# Mutating an antibody Fv against a transcriptional regulator from Oscillochloridaceae

The target was a transcriptional regulator from Oscillochloridaceae, or possibly one domain of it.

Target sequence, whose residues are cited without a prefix: MQKTRLKLVTIITEAILEDRMVRELKQLGVRGYTVTGEVRGEGTRGLPTVDFDGQSVRIETLVGHELADQIMAYVAENYFADYAVIVYSLDAEVLRSEKYL

Starting Fv, with its heavy (H:) and light (L:) chains each numbered sequentially: VH: EVQLVESGGALVQPGRSLRLSCAASGFTFSESAMHWVRQAPGKGLEWVSGITSRSRYRGYADSVKGRFTISRDNAKNSLYLQVNSLRAEDTALYYCVKIRDGFDPDEDEDHDISYWGQGTLVTVSS VL: DIVMTQFPLSLPVTPGEPASISCRSSQSLPEVFGLNLVDWYLQKPGQSPQLLIYLGSNRYSGVPDRFSGSGSGTDFTLKISRVEAEDVGVYYCMQSYVLLTFGQGTRLEIK

Predicted complex (target, then binder):
């Protein structure tokens, strides 16, 4: 059983950005992702609990280290100033790594 | 080819309701955000409402908030706008708009543009 | 909301002369992949708006090269190097960074 080390990149963002963010991830080279709706939370720096409960989404993707850095830089450069967005990465091990490259 | 065909516009009295529909084809409807834009006779373009691909966000212009409801049925490739409590100022040609789904103009023009239907006319008159 | 302010609102032009239409956003629009999320449309009488320029400066297929778009930040411009009779109509700028908002329109007329 072979394991491959990748990064799990997670973006938590306003629901208004769901489709745009997914399109931008595809443009950066992401091959697969998952989206979880109705995410709630409170940030230490005044992240909006947007208009109503469940107005945030979580987008997750498993990618190589270089693409993970590109995604995080992209989100920081284009979204941090104007939107409530959180992006982070964690180390992950996967089987069948050909699906993610 | 992307096609958007609106229907449901009619002549109605103030206070009445209509349901506008937009049949979509030529793209993956379930992956696209959709919008309604209107144009009153002799006036400019006004964004009315928008909805994300999975309906997790629905937005409205202040002038229609509380009276209009946007929805979609991804199994039928259809976008809807329920227009209630109609007023004279709601008289307009209502367009269905597909927003762009790409950001690479080098090779992907078709993904980088927005598409518009021909519109459906709503006339509110006593 | 991001307000798009367009000027001039009326633009009479002698055929063969250049024309310039400006659009100013109420806030700076960041670039996405180096592209400005500003489009330009021409609406001829009785027709739906037709795309001229997308993503800041890219001409849509079939649009003559006398049309060009430019700008960044808060200031965006559509230029027509030599106006022709077929160019008459109302021009709209549109931003798609946050929802959709339109300029008021510029009516281009031949004088």
């Amino acid at each position: 059983m072979q394991k491959t080390r990748l990064k799990l990149v997670t973006i938590i963002t306003e629901a208004i950005l769901e489709d745009r963010m997914v399109r931008e991830l595809k443009q950066l080279g992401v091959r697969g992702y998952t989206v979880t709706g109705e995410v709630r939370g409170e940030g230490t720096r005044g992240l909006p609990t947007v208009d109503f409960d469940g107005q945030s989404v979580r987008i997750e993707t498993l990618v190589g280290h270089e693409l993970a850095d590109q995604i995080m830089a992209y989100v920081a450069e284009n979204y941090f100033a104007d939107y409530a967005v959180i992006v982070y990465s964690l180390d992950a091990e996967v089987l069948r790594s050909e699906k993610y490259l | 080819e992307v096609q958007l065909v609106e229907s449901g516009g009619a002549l109605v009295q103030p206070g009445r309701s209509l349901r506008l529909s937009c049949a979509a084809s030529g793209f993956t409807f379930s992956e696209s955000a959709m919008h309604w834009v209107r144009q009153a006779p002799g006036k400019g373009l006004e964004w009315v409402s928008g909805i994300t691909s999975r309906s997790r966000y629905r937005g409205y212009a202040d002038s229609v908030k509380g009276r209009f409801t946007i929805s979609r049925d991804n199994a039928k490739n259809s976008l809807y706008l329920q227009v209630n409590s109609l007023r004279a100022e709601d008289t307009a040609l209502y367009y269905c708009v597909k927003i762009r789904d790409g950001f690479d103009p080098d090779e992907d023009e078709d993904h980088d543009i927005s598409y518009w239907g021909q519109g459906t006319l709503v006339t509110v008159s006593s | 909301d991001i307000v798009m302010t367009q000027f001039p609102l009326s633009l009479p032009v002698t055929p063969g002369e250049p024309a310039s239409i400006s659009c100013r956003s109420s806030q700076s629009l960041p670039e996405v992949f180096g592209l400005n999320l500003v489009d330009w449309y021409l609406q001829k009488p009785g027709q739906s708006p037709q795309l001229l320029i997308y993503l800041g400066s890219n001409r849509y297929s079939g649009v003559p090269d006398r049309f060009s778009g430019s700008g960044s930040g808060t200031d965006f411009t559509l230029k027509i190097s030599r106006v022709e009779a077929e160019d008459v109509g109302v021009y709209y700028c549109m931003q798609s960074y946050v929802l959709l908002t339109f300029g008021q329109g510029t009516r281009l007329e031949i004088k």

All structures and changes in binding described here came from computational predictions of the interface, and none was measured.

## 1. H:Glu31→Trp/H:Asp101→Glu

According to the model, binding after H:Glu31→Trp/H:Asp101→Glu fell far below that of the starting design. H:Asp101, in CDR-H3, had packed against the target's helical Arg23 and formed a salt bridge with it, while H:Glu31, in CDR-H1, had only grazed Asp19, Arg23 and Lys26. The variant could not be placed reliably on the target, so its contacts were unknown. Tryptophan may have been too bulky for this charged patch, or the extra methylene of glutamate may have misplaced the bridging carboxylate. Neither mutation was kept.

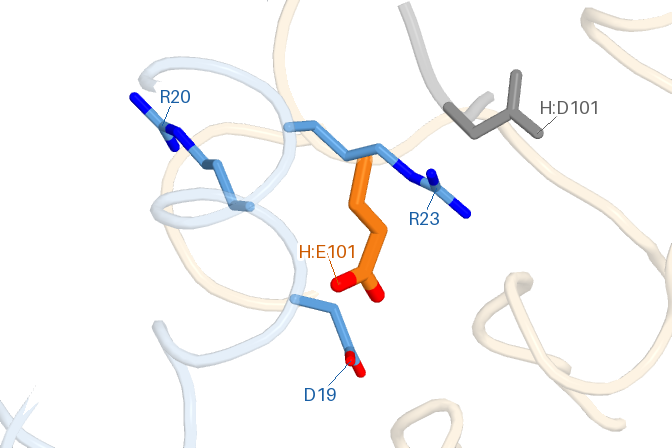
H:Asp101→Glu laid onto the earlier design's pose near Asp19, Arg20 and Arg23, with the old side chain in gray, the new one in orange and target residues in blue. In every panel, a dashed line is a polar contact in that particular model; only those that persist from model to model count as bonds in the text.

## 2. H:Phe103→Tyr/L:Tyr97→Phe

The H:Phe103→Tyr/L:Tyr97→Phe variant was predicted to bind less well than the starting design, and was set aside. H:Phe103, in CDR-H3, had rested against Arg20, Glu24 and Gln27. L:Tyr97, in CDR-L3, had packed against Arg20, Asp82 and Tyr83, with a hydrogen bond to Asp82 and backbone hydrogen bonds to the other two. No dependable pose emerged for the variant. Phenylalanine has no side-chain hydrogen-bond donor, which could have mattered beside Asp82, but the hydroxyl added at H:103 could also have been responsible.

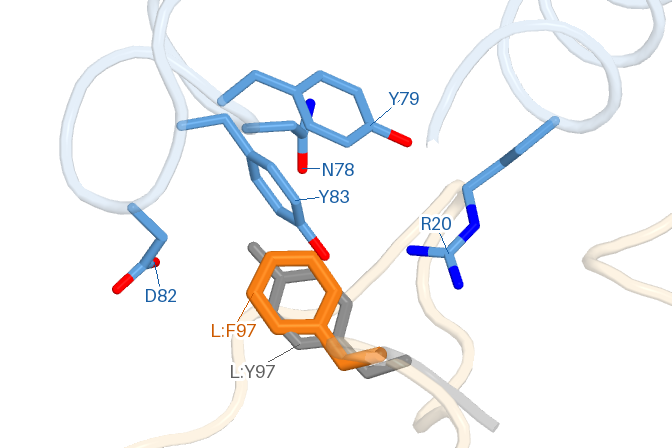
L:Tyr97→Phe beside target residues Arg20, Asn78, Tyr79, Asp82 and Tyr83.

## 3. H:Ser32→Ala/L:Leu99→Pro

With H:Ser32→Ala/L:Leu99→Pro, affinity was expected to drop sharply, and the starting design was retained. H:Ser32, in CDR-H1, had made only marginal contact with Asp19 and Arg23, whereas L:Leu99, in CDR-L3, had packed on Ile16, a hydrophobic residue in a target helix. The variant's position on the target was uncertain. Proline has less reach than leucine and constrains the backbone, so it plausibly disturbed this packing, although the loss of the serine hydroxyl was not tested separately.

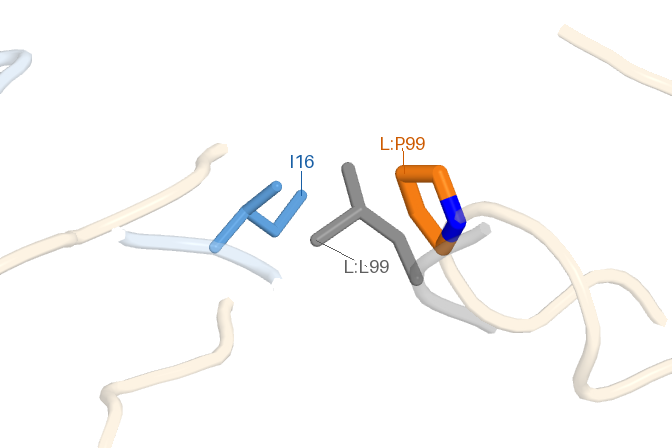
L:Leu99→Pro next to the target's Ile16.

## 4. H:Glu31→Asp/L:Leu99→Ser

Carrying H:Glu31→Asp/L:Leu99→Ser, the Fv was predicted to bind much less readily than the starting design, and both mutations were discarded. Again no convincing complex was obtained. Aspartate kept the charge at H:31 but shortened its reach toward Arg23 and Lys26, and serine put a small polar group where leucine had met Ile16. Taken with trial 3, this suggested that Ile16 needed a sizeable hydrophobic partner at L:99, though each replacement had come with a second mutation.

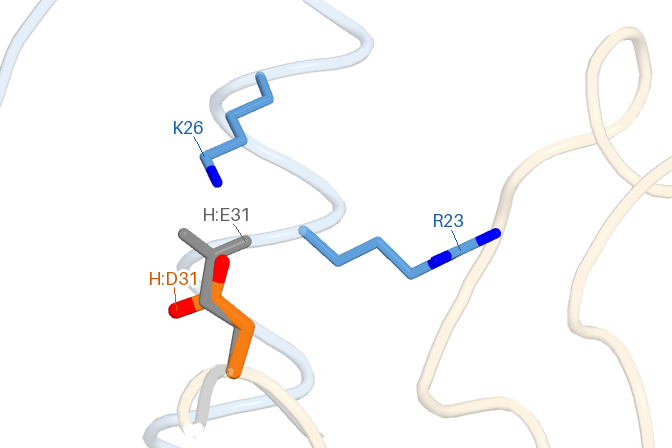
H:Glu31→Asp near the target's Arg23 and Lys26.

## 5. H:Glu107→Leu/L:Val32→Ala

In a word, the prediction for H:Glu107→Leu/L:Val32→Ala was better, and the variant replaced the starting design as the best design so far. Position H:107, in CDR-H3, had no persistent target contact with either side chain. In CDR-L1, L:Val32 had packed on Glu24, and the smaller alanine packed on Tyr74 instead.

Other contacts rearranged. H:Asp101 gained packing and a salt bridge with Arg20 while losing its packing on Arg23, and H:Phe103 gained a backbone hydrogen bond to Glu24. L:Phe33 no longer packed on Glu24, nor L:Tyr97 on Arg20. The smaller residue may have let the loops settle differently, or removing a charge from the very acidic CDR-H3 may have helped. The trial could not distinguish these explanations.

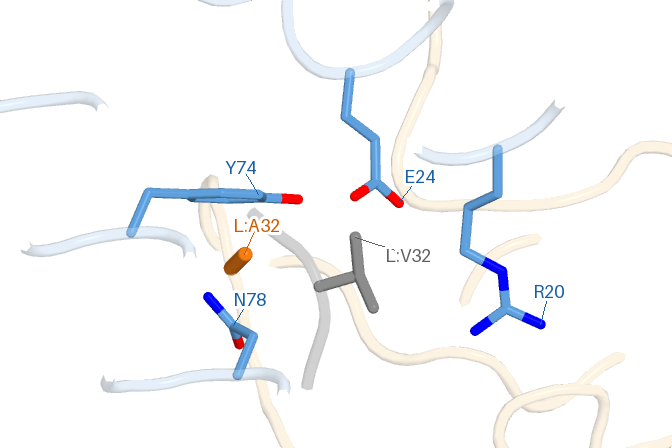
L:Val32→Ala among target residues Arg20, Glu24, Tyr74 and Asn78.

## 6. H:Thr52→Val/L:Leu37→Glu

In the H:Thr52→Val/L:Leu37→Glu mutant, predicted binding was greatly diminished relative to the best design so far, and the pair was dropped. H:Thr52, in CDR-H2, had packed on Ile16, and L:Leu37, in CDR-L1, had lightly brushed Arg20. The variant had no well-defined binding mode. Valine preserves the shape of threonine but lacks its hydroxyl, which may have supported the loop. Glutamate might seem a natural partner for Arg20, but a charge in a partly enclosed position can cost more in desolvation than it recovers.

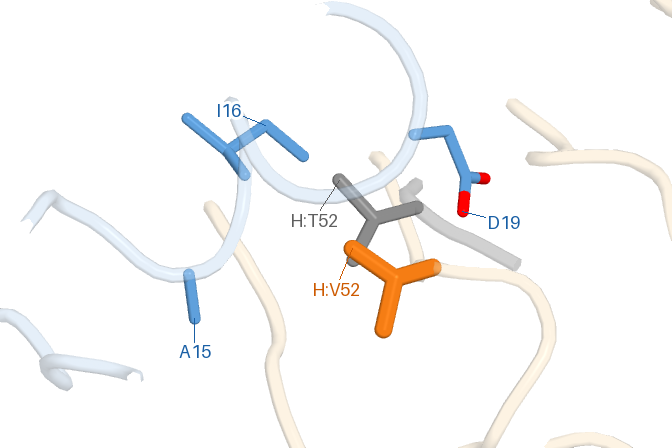
H:Thr52→Val near the target's Ala15, Ile16 and Asp19.

## 7. H:Ala33→Leu/H:Tyr57→Phe

Modelled binding after H:Ala33→Leu/H:Tyr57→Phe moved upward from the best design so far, and both mutations were carried forward. At H:33, in CDR-H1, leucine only skimmed Asp19, as alanine had. At H:57, in CDR-H2, phenylalanine packed on Ala15 and Ile16, as tyrosine had. The unchanged contacts offered no direct explanation. A ring without a hydroxyl may have suited these two nonpolar residues better, or leucine may have filled space within the Fv.

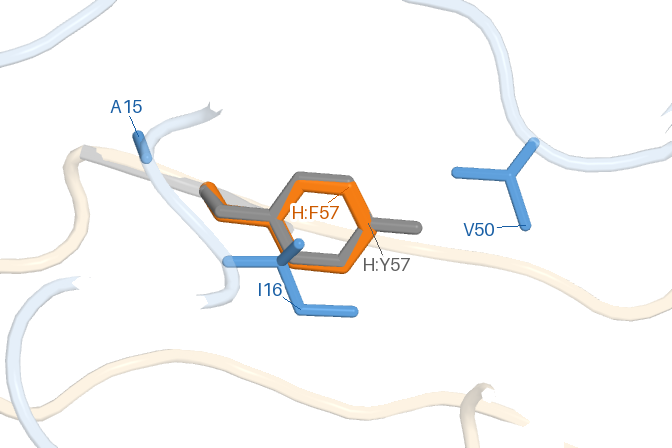
H:Tyr57→Phe beside target residues Ala15, Ile16 and Val50.

## 8. L:Pro30→Gly

The L:Pro30→Gly variant was computed to bind far more weakly than the best design so far, and was not adopted. L:Pro30, in CDR-L1, had packed on the helical Asn78, whereas glycine made no lasting target contact. L:Tyr97 also lost the packing it had by then acquired on Tyr79. Exchanging the most constrained residue for the most flexible probably loosened the loop, and in this background no new contact compensated.

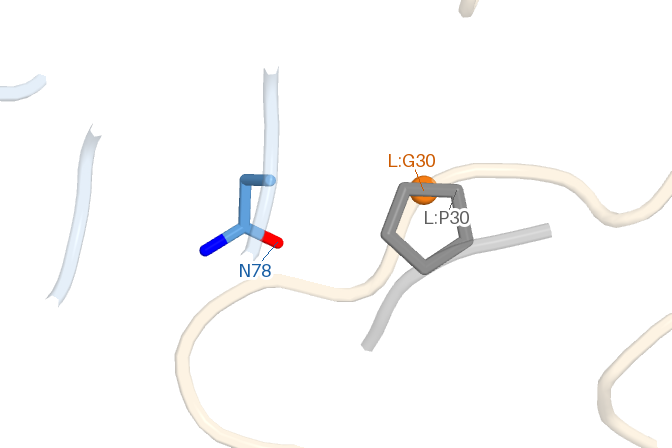
L:Pro30→Gly next to the target's Asn78.

## 9. L:Tyr97→Trp

With L:Tyr97→Trp, affinity was expected to stay about level with the best design so far, which kept its tyrosine. Tryptophan preserved the backbone hydrogen bonds to Arg20 and Tyr83, the packing on Tyr79, Asp82 and Tyr83, and the hydrogen bond to Asp82. It exchanged tyrosine's hydrogen bond to the Asn78 backbone for packing against that residue. The site apparently accepted either aromatic side chain with a hydrogen-bond donor. This fitted the result with phenylalanine in trial 2, without proving its cause.

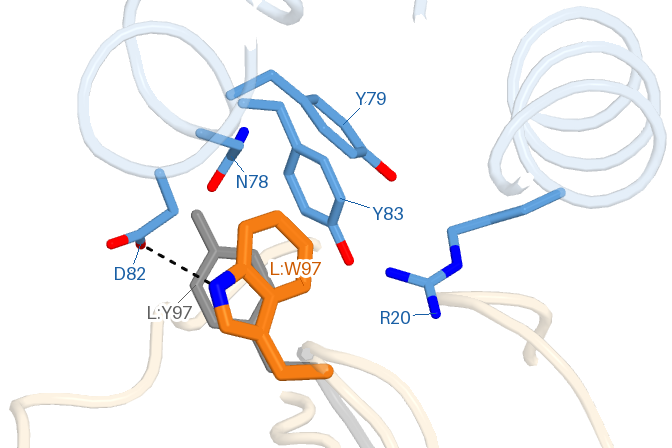
L:Tyr97→Trp among target residues Arg20, Asn78, Tyr79, Asp82 and Tyr83.

## 10. H:Ser114→Ile

Bearing H:Ser114→Ile, the Fv was predicted to bind less readily than the best design so far, and the variant was rejected. Neither serine nor isoleucine at this position, near the end of CDR-H3, made regular contact with the target, yet L:Pro30 lost its packing on Asn78. The effect was presumably indirect, with the larger, branched side chain altering the loop's base or the way the two chains sat together.

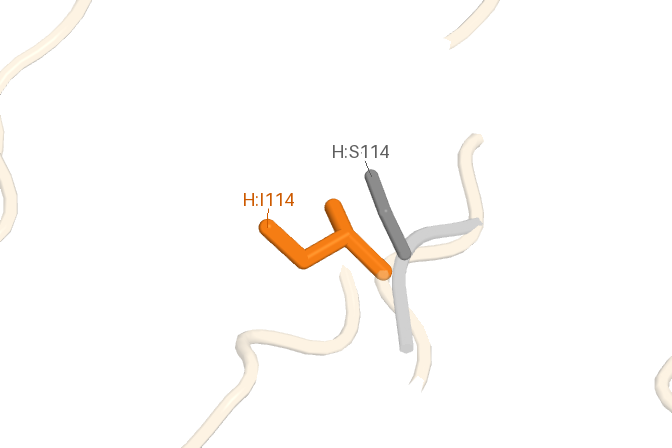
H:Ser114→Ile, with no target residue close enough to be drawn.

## 11. H:Ser53→Lys/H:Phe103→Lys

The computed verdict on H:Ser53→Lys/H:Phe103→Lys was much worse, leaving the best design so far unchanged. H:Ser53, in CDR-H2, had hydrogen-bonded to Asp19 through both backbone and side chain. H:Phe103 had packed on Glu24 and made a backbone hydrogen bond to it. Although both lysines were introduced beside acidic target residues, no stable placement was found. Lysine was probably too long to reproduce serine's close bonding, and at H:103 it removed an aromatic surface while bringing positive charge near Arg20 and Arg23.

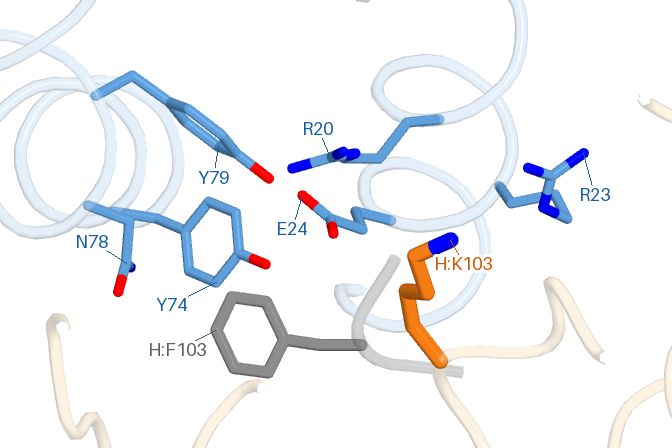
H:Phe103→Lys laid onto the earlier design's pose, near target residues including Arg20, Arg23 and Glu24.

## 12. H:Ser114→Ile/L:Pro30→Gly

In the H:Ser114→Ile/L:Pro30→Gly mutant, predicted binding was enhanced, and this became the best design so far even though each mutation had been unfavorable alone. H:Ile114 still lay away from the target, and L:Gly30 gave up proline's packing on Asn78 for a faint contact with Asp82.

The pose, however, shifted. H:Glu31 gained a salt bridge with Lys26, H:Leu33 now packed on Asp19, and H:Phe103 made a backbone hydrogen bond to Gln27. In exchange, H:Thr52 lost its packing on Ile16, and H:Asp101 lost its packing and salt bridge with Arg20. The two mutations together seem to have allowed a fit that neither reached separately. The Asn78 contact, also lost in trials 8 and 10, appeared dispensable once other contacts replaced it.

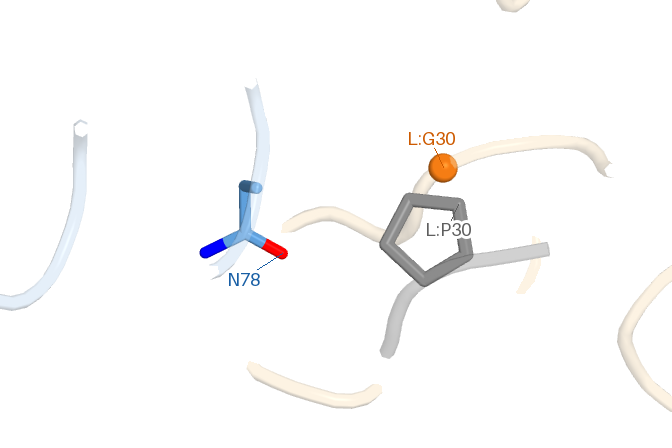
L:Pro30→Gly, shown with the target's Asn78.

## 13. H:Ile99→Ala

By the model's estimate, binding after H:Ile99→Ala rose above that of the best design so far, and the alanine was kept. Neither residue at this position, at the start of CDR-H3, contacted the target consistently, so the contacts did not account for the gain. The smaller side chain may have relieved crowding beneath the loop that carried H:Asp101 and H:Phe103.

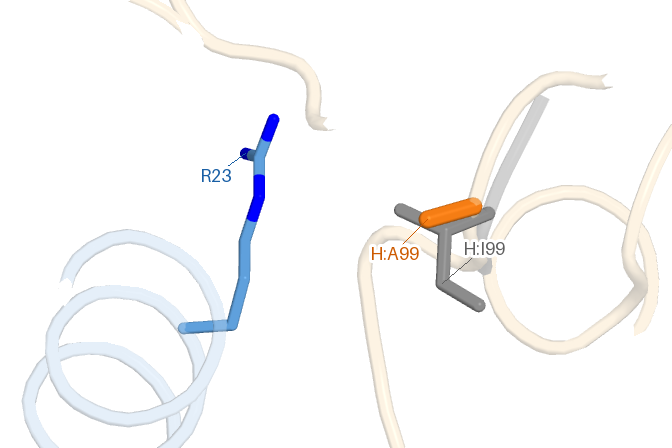
H:Ile99→Ala in the vicinity of the target's Arg23.

## 14. L:Glu31→Gln/L:Leu35→Tyr

The L:Glu31→Gln/L:Leu35→Tyr variant was expected to bind far less well than the best design so far, and was abandoned. Little changed at the two CDR-L1 positions themselves. L:Glu31 had grazed Tyr74 and Asn78, glutamine grazed only Asn78, and L:35 stayed clear of the target throughout. The losses appeared in the heavy chain: the backbone hydrogen bond from H:Glu31 to Arg23, and the packing of H:Leu33 on Asp19 and of H:Asp101 on Arg23. The neutralized charge or the bulkier ring may have altered how the whole Fv sat on the target.

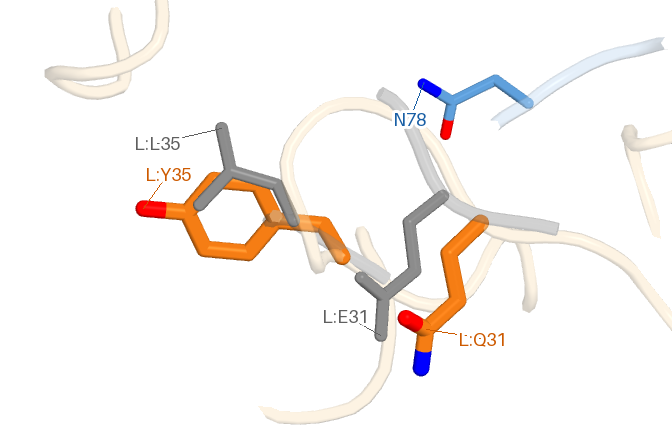
L:Glu31→Gln/L:Leu35→Tyr, shown with the target's Asn78.

## 15. H:Arg56→Lys/H:Asp104→Leu

With H:Arg56→Lys/H:Asp104→Leu, affinity was predicted to decrease steeply from the best design so far, and neither mutation was retained. H:Arg56, in CDR-H2, had packed on Glu18 and the loop residue Gly37 and formed a salt bridge with Glu18. H:Asp104, in CDR-H3, had been in only slight contact with Gln27. The variant's pose could not be established. Lysine keeps the charge but lacks the flat guanidinium group that lets arginine pack and bridge at once, which may explain the loss. The aspartate might also have helped to shape its loop.

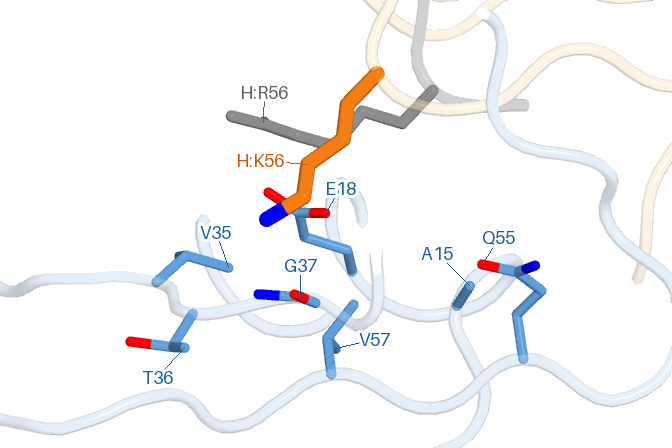
H:Arg56→Lys among target residues including Ala15, Glu18, Val35 and Gly37.

## The final design and the target's preferences

The best design overall came from trial 13. It combined H:Ala33→Leu/H:Tyr57→Phe/H:Ile99→Ala/H:Glu107→Leu/H:Ser114→Ile with L:Pro30→Gly/L:Val32→Ala. It was predicted to bind far better than the starting design, through a confidently modelled interface.

Final sequence: VH: EVQLVESGGALVQPGRSLRLSCAASGFTFSESLMHWVRQAPGKGLEWVSGITSRSRFRGYADSVKGRFTISRDNAKNSLYLQVNSLRAEDTALYYCVKARDGFDPDLDEDHDIIYWGQGTLVTVSS VL: DIVMTQFPLSLPVTPGEPASISCRSSQSLGEAFGLNLVDWYLQKPGQSPQLLIYLGSNRYSGVPDRFSGSGSGTDFTLKISRVEAEDVGVYYCMQSYVLLTFGQGTRLEIK

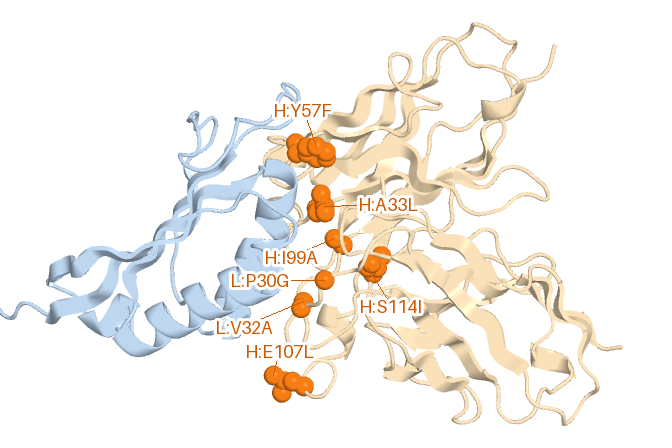
The whole final complex, with the target in pale blue, the Fv in pale orange and the side chains that differ from the start as orange spheres.

The predictions favored a binder that matched the alternating chemistry of the target's helical face from Ala15 to Leu28. The charged residues were met by H:Arg56 at Glu18, H:Asp101 at Arg23 and H:Glu31 at Lys26, while the small H:Ser53 hydrogen-bonded to Asp19 and H:Leu33 packed against it. The nonpolar patch took hydrophobic partners, with H:Phe57 on Ala15 and Ile16, and L:Leu99 on Ile16. Aromatic residues covered the remainder: H:Phe103 lay on Arg20 and Glu24, and L:Phe33, which was never varied, on Glu24, Gln27, Leu28 and Tyr74. At L:97, facing Asp82 and Tyr83, an aromatic hydrogen-bond donor was preferred, with tyrosine and tryptophan about equal.

The predictions argued against changing the length of the salt-bridging side chains, shrinking L:99, or adding charges simply because an opposite charge lay nearby, although all of this evidence came from paired mutations. They favored keeping the main contacts and adjusting the residues around them, as with alanine at H:99. Such adjustments depended on context, and isoleucine at H:114 and glycine at L:30 were favored only together.